Researcher: A phenylalanine on a loop, between a strand and a helix, marks this site on TsaE, a tRNA threonylcarbamoyladenosine biosynthesis protein from Zixibacteria. The binder is a 93-residue minibinder.

The target sequence is: MKQLLATESFSSEETEAIASELAAVLKAGDVIALYGPLGSGKTTFVRGLAAGLGCVKGVRSPTFSLINEYPGPIPLYHIDFYRLEGEAEIEDLGWTEYLDSGGVTAIEWPEKVKKMLPSKRFEVYLSFYDENTRMVEIVALDNAGN

The starting binder is: HSNLPFTEEDRELLRKFLERVEEVSAGKDVRVGVEAVKNPDDPDEIIVNILVWKEKDGGIVERRNTQYAKPNSQDLEDLVLAVRILIALVLLQ

How do they meet?

Modeller: The structures and binding effects here all come from computation, not from laboratory measurement. The binder's helix 2 lies along the target's helix, from E13 to V25, while its strand 3 runs beside the target's first strand and reaches that phenylalanine, F10. Each trial makes swaps in the reference, the best design so far, which is initially the starting binder.

Researcher: What does Y68→M do, on the binder's strand 3?

Modeller: The predicted binding is about the same, so the reference stays. Tyrosine only grazes the target's Q3 and L4, and methionine grazes L4. The aromatic ring seems to contribute little that a flexible chain cannot.

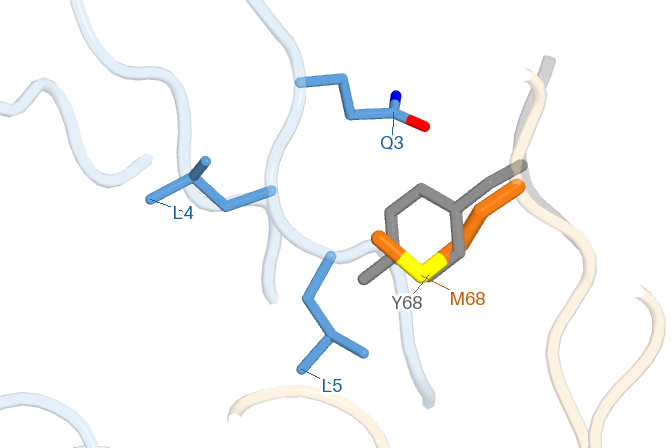
Y68→M beside target Q3, L4 and L5, with the old side chain gray, the new one orange and target residues blue. Each close-up shows one of several predicted models, with close polar atoms joined by dashes; the discussion ignores those that don't recur across predictions.

Researcher: And L89→D, in helix 2?

Modeller: The modelled interaction gets far weaker, and the swap is dropped. Leucine packs against the target's E14 and I18, whereas the aspartate variant has no reliable placement. A likely reason is that aspartate removes hydrophobic cover from I18 and brings a negative charge close to E14.

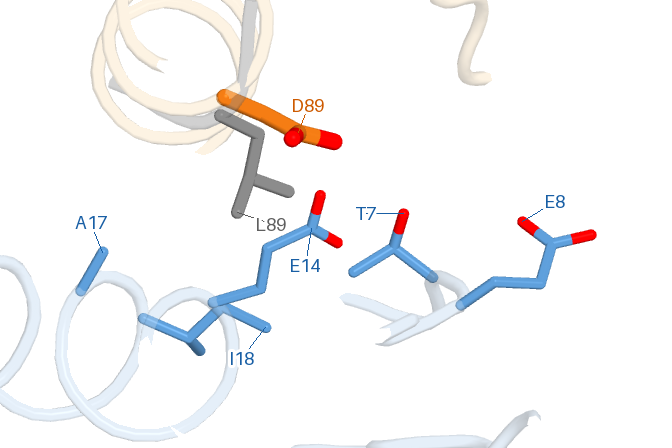
L89→D, with the variant laid onto the earlier design's pose, near target E14, A17 and I18.

Researcher: What about Y68→F?

Modeller: It scores level with the reference and is not kept. Without the hydroxyl, the ring rests against the target's L4 instead of brushing Q3 and L4. That closer nonpolar contact brings no evident benefit.

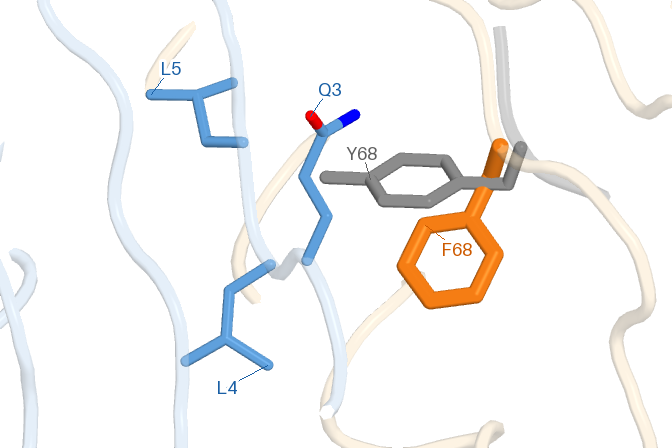
Y68→F beside target Q3, L4 and L5.

Researcher: How does Q74→A fare, in helix 2?

Modeller: The calculation has no real preference, so glutamine stays. It only skims the target's K2, and alanine makes no lasting contact, while the binder's D78 now packs against K2. Position 74 appears peripheral.

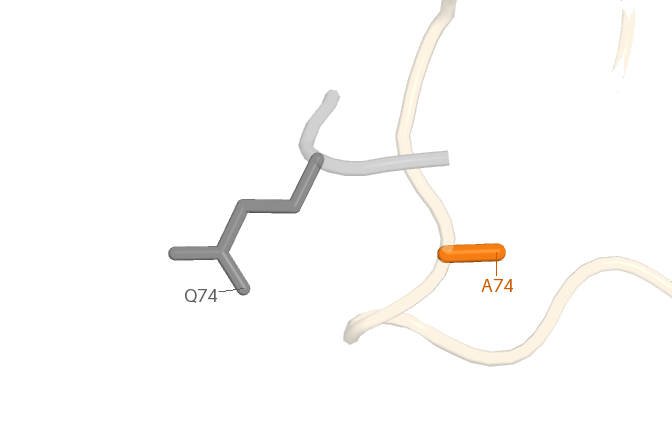
Q74→A, with the old binder laid onto the new pose and no target residue close enough to draw.

Researcher: Take D75→S/L81→Q, both in helix 2.

Modeller: The pair is strongly disfavored by the calculation and is discarded. In the reference, D75 forms a salt bridge with the target's K2, and L81 sits against its E21, L22 and V25. The variant cannot be placed with confidence. Losing a charge pair and putting an amide on a greasy patch could each hurt, but their shares are unknown.

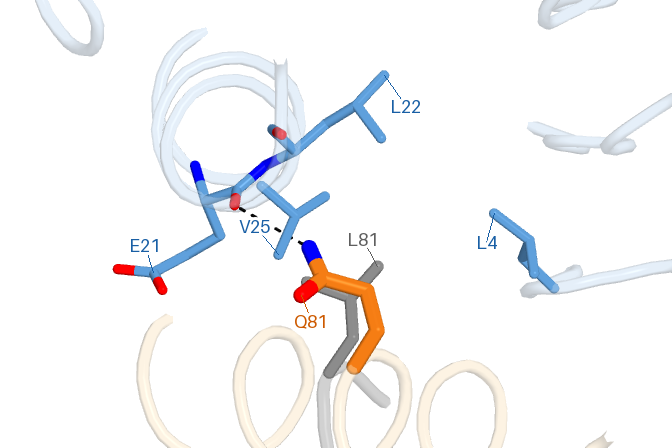
L81→Q near target L4, E21, L22 and V25.

Researcher: What happens with Y68→L?

Modeller: It is predicted to bind better and becomes the reference. Leucine packs on the target's Q3, which tyrosine merely brushed, and the binder's K70 gains a hydrogen bond to the Q3 backbone. Since methionine and phenylalanine bring no gain, leucine's compact, branched shape may matter more than hydrophobicity alone.

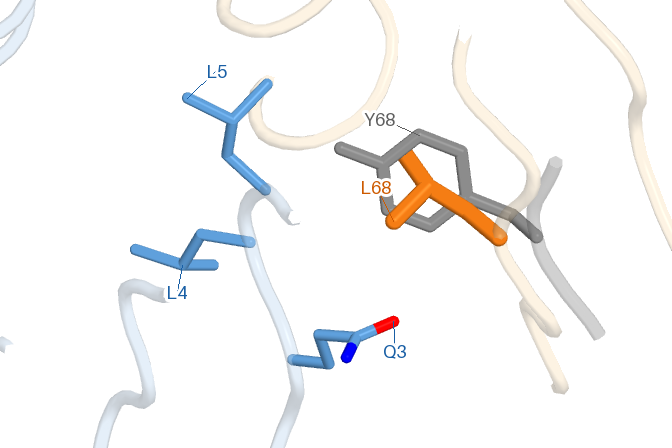
Y68→L beside target Q3, L4 and L5.

Researcher: And D78→G/L89→D, in helix 2?

Modeller: This variant is far less likely to bind, by the model, and is set aside. It has no dependable pose. D78 normally pairs with the target's K2 and touches L4, while L89 covers E14 and I18. Glycine can destabilize a helix, but L89→D alone already causes a large predicted loss, so glycine's effect cannot be read here.

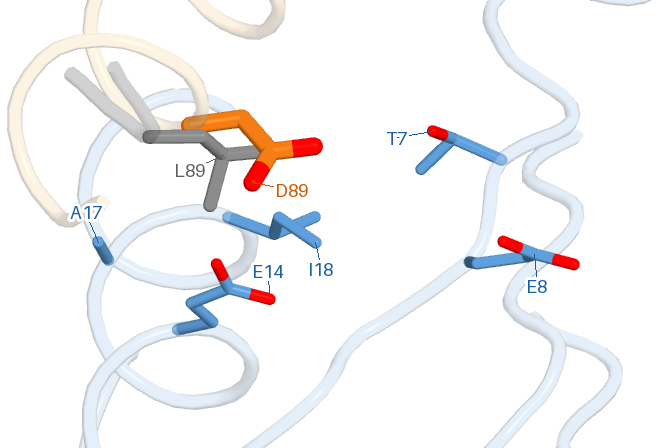
L89→D near target E14, A17 and I18.

Researcher: What does I85→P do, in the middle of that helix?

Modeller: It scores far below the reference, so isoleucine remains. Proline still meets the target's L5, I18 and E21, but its neighbors rearrange. The binder's L81 leaves E21 and L22 for L4, and its L68 picks up L5. Proline cannot donate a backbone hydrogen bond and probably distorts the helix.

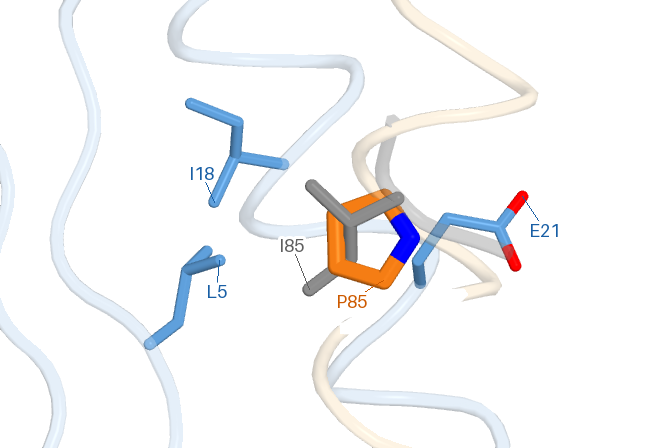
I85→P against target L5, I18 and E21.

Researcher: How about R64→Y in strand 3 with D78→Y in helix 2?

Modeller: The modelled interaction gets stronger, and R64→Y/D78→Y joins the reference. Y78 gives up aspartate's salt bridge to the target's K2 but packs across K2, L4 and A140. Y64 only brushes A6, losing arginine's packing on F10 and salt bridge to E14.

The pose shifts, and the binder's R63 takes over both roles, adding a hydrogen bond to the target's E8 backbone. Meanwhile, the binder's T66 and K70 lose their hydrogen bonds to the A6 and Q3 backbone, and L68 comes off Q3. With so much moving, this trial cannot credit either swap alone.

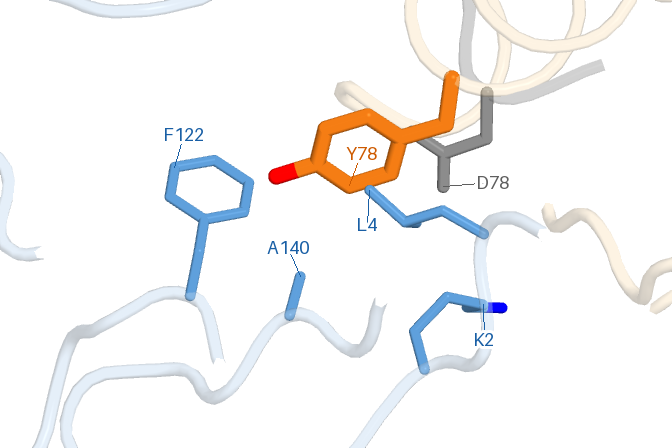
D78→Y among target K2, L4, F122 and A140.

Researcher: What about I85→V?

Modeller: Predicted binding hardly moves, and the reference is unchanged. Valine keeps isoleucine's contacts with the target's L5, I18 and E21. The binder's L81 gains L4, while its N65 and Y78 lose packing on L5 and A140, respectively. A smaller branched side chain seems tolerable when it leaves the helix backbone intact.

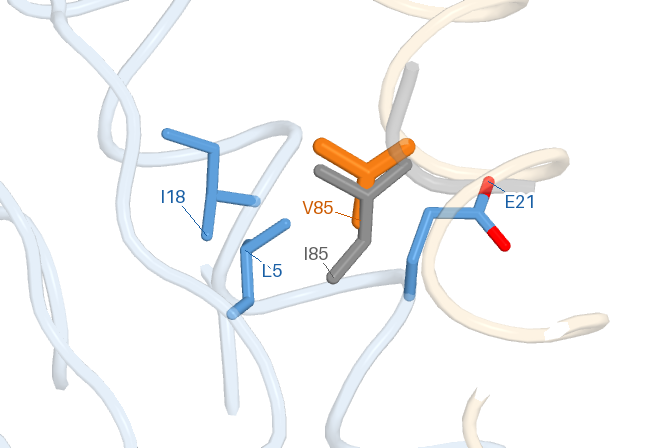
I85→V against target L5, I18 and E21.

Researcher: And D10→Q, in the binder's helix 1?

Modeller: The model rates it about the same, so it is not adopted. Neither side chain holds a contact with the target, which fits the lack of response to removing this charge.

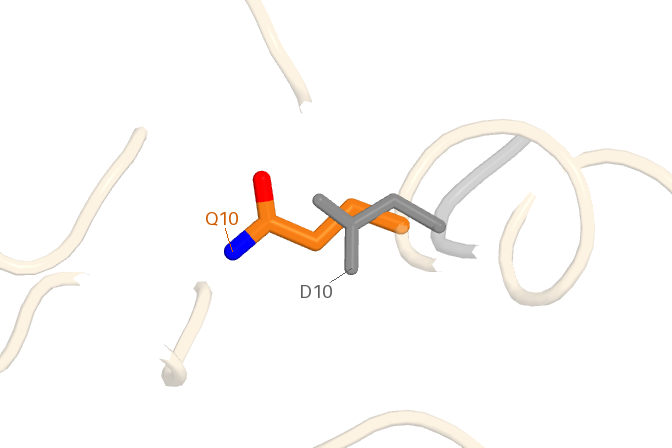
D10→Q, with no target residue close enough to draw.

Researcher: What comes of F17→L/T66→N, in helix 1 and strand 3?

Modeller: The pair is favored by the calculation, and both swaps carry forward. Binder position 17 stays off the target, and position 66 just grazes the target's Q3 before and after. The binder's L68 even loses a backbone hydrogen bond to K2. The contacts do not explain the gain, and neither swap is isolated.

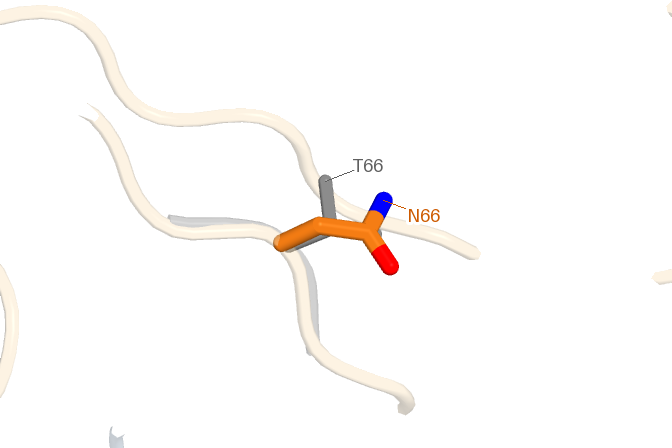
T66→N, with no target residue close enough to draw.

Researcher: How does E45→R/L92→N do, in a binder loop and late in helix 2?

Modeller: It is predicted to bind far worse and is not retained. Binder position 45 loses its faint touch on the target's K2. L92 packs on the target's E14, whereas asparagine only skims S11, E13 and E14. Lost packing, or a positive charge near K2, could be responsible.

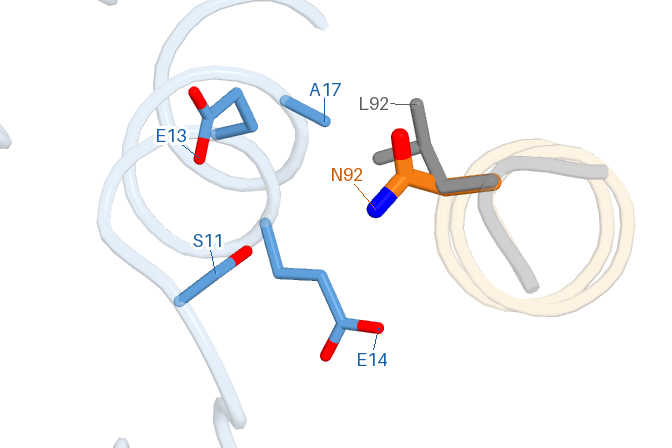
L92→N near target S11, E13, E14 and A17.

Researcher: And L68→E/A88→K, in strand 3 and helix 2?

Modeller: That scores below the reference, which stays. Alanine barely reaches the target's A17 and E21; lysine packs on both, hydrogen-bonds to S20 and forms a salt bridge with E21. Position 68 grazes the target's K2 either way. The binder's E45 gains a salt bridge to K2, but its Y78 loses the contact it has by now with F122. New polar contacts need not help, perhaps because charged groups must shed water to make them, though neither swap can be singled out.

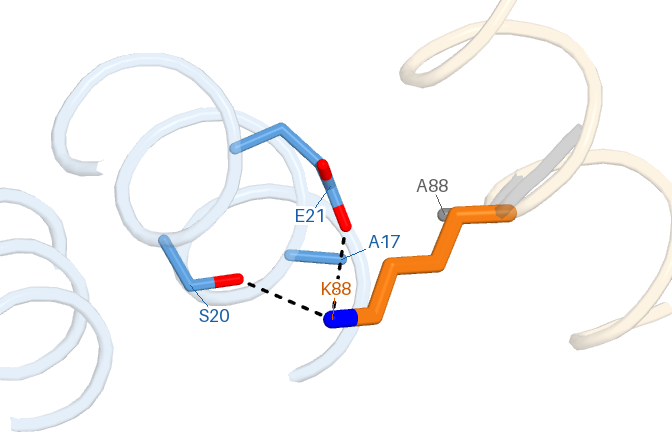
A88→K beside target A17, S20 and E21.

Researcher: What if Y78→D restores the starting residue?

Modeller: The modelled interaction gets weaker, so tyrosine stays. Its ring spans the target's K2, L4, F122 and A140, while aspartate keeps only L4 and does not recover its salt bridge. The binder's L68 regains its backbone hydrogen bond to K2, without making up the loss. This isolates position 78 and suggests that broad coverage of this largely nonpolar patch is valuable.

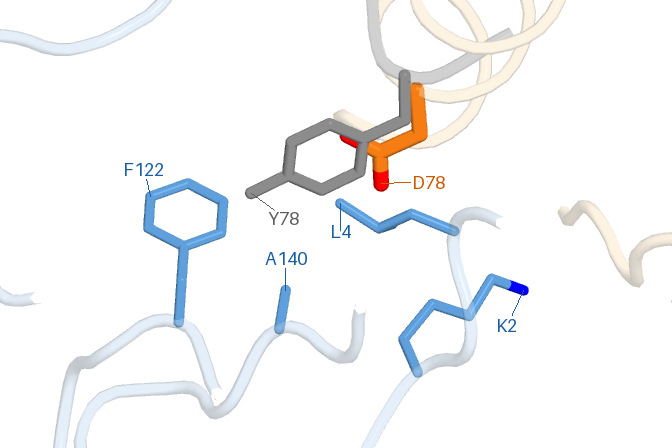
Y78→D among target K2, L4, F122 and A140.

Researcher: What about L81→I/L89→Y, in helix 2?

Modeller: The calculation heavily disfavors it, and both leucines stay. They cover the target's E21, L22 and V25, and its E14 and I18, respectively, but the variant finds no trustworthy pose. Both replacements offer hydrophobic surface, so shape may be the issue: isoleucine branches nearer the backbone, and tyrosine is much bulkier. Either could be the cause.

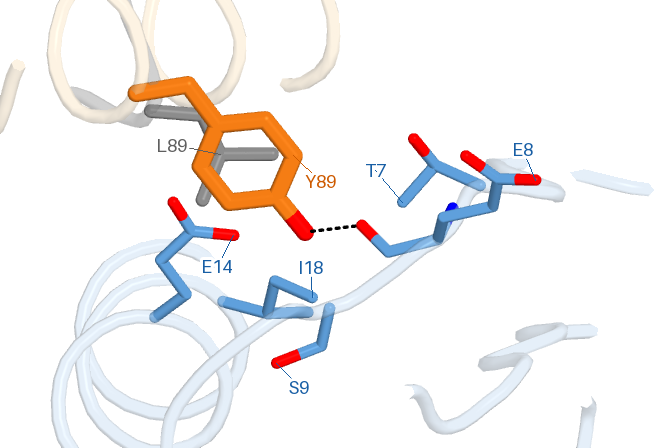
L89→Y near target E14, I18 and the T7 to S9 stretch.

Researcher: And L81→Q/A82→R, neighbors on that helix?

Modeller: By the model, binding becomes much less likely, and the pair is dropped. No convincing pose remains. Glutamine replaces the leucine on the target's E21, L22 and V25, and a long, charged arginine replaces an alanine that just touches L4. Both L81→Q variants suffer large predicted losses, which casts suspicion on glutamine, but each carries another swap.

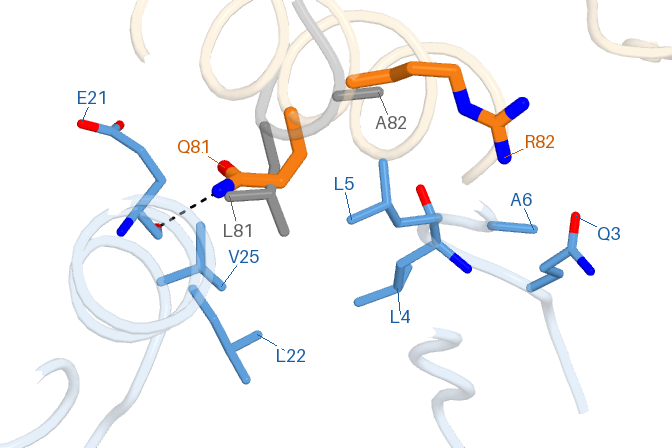
L81→Q/A82→R near target Q3 to A6, E21, L22 and V25.

Researcher: What does N65→Y/D75→Y do, in strand 3 and helix 2?

Modeller: It scores far below the reference and is not kept. N65 hydrogen-bonds to the target's backbone at L4 and A6 and packs on L5. Tyrosine keeps the L4 bond and packs on L4 and L5, but loses the A6 bond. Y75 still touches the target's K2 without aspartate's salt bridge, and the binder's Y78 loses F122. The added bulk apparently cannot replace these specific interactions, though the swaps' effects are inseparable.

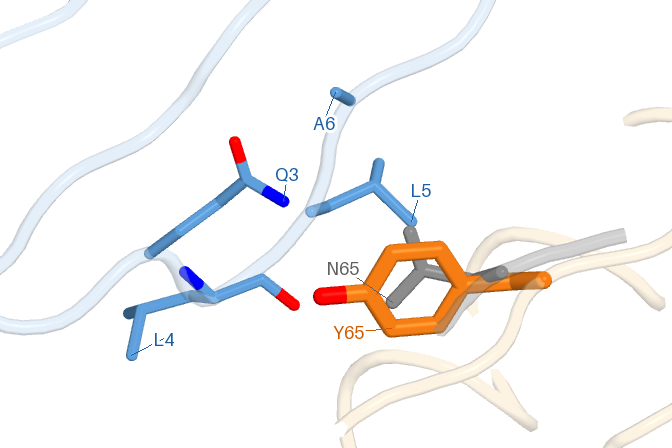
N65→Y beside target Q3, L4, L5 and A6.

Researcher: Which design comes out best overall?

Modeller: The one carrying F17→L/R64→Y/T66→N/Y68→L/D78→Y. It is predicted to bind far better than the starting binder, with a confidently modelled interface.

Its sequence is: HSNLPFTEEDRELLRKLLERVEEVSAGKDVRVGVEAVKNPDDPDEIIVNILVWKEKDGGIVERYNNQLAKPNSQDLEYLVLAVRILIALVLLQ

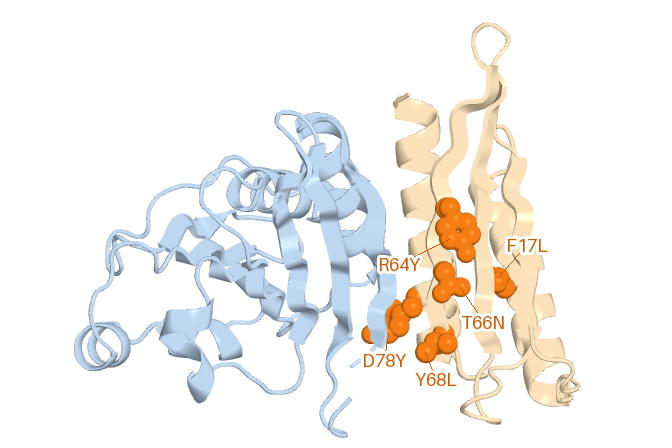
The final complex, with the target pale blue, the binder pale orange and side chains that differ from the start as orange spheres.

Researcher: So what does this target want from a binder?

Modeller: The predictions favor a helix with a well-fitted hydrophobic face: leucine at binder position 81 against the target's L22 and V25, isoleucine or valine at 85 against L5 and I18, and leucines at 89 and 92 against I18 and E14. They also favor tyrosine over aspartate at 78, covering K2, L4, F122 and A140.

Polar groups surround that face. The binder's D75 pairs with the target's K2, and R84 with E21. R63 packs on F10, pairs with E14 and hydrogen-bonds to T7 and the E8 backbone, while N65 holds the backbone of L4 and A6. None of these is swapped alone, so their individual worth is uncertain.

The clearest things to avoid, by the model, are aspartate at binder position 89 and proline at 85. The paired swaps also argue, less directly, against polar residues at 81 and 92, reshaping 81 and 89, and trading the polar contacts at 65 and 75 for aromatic bulk.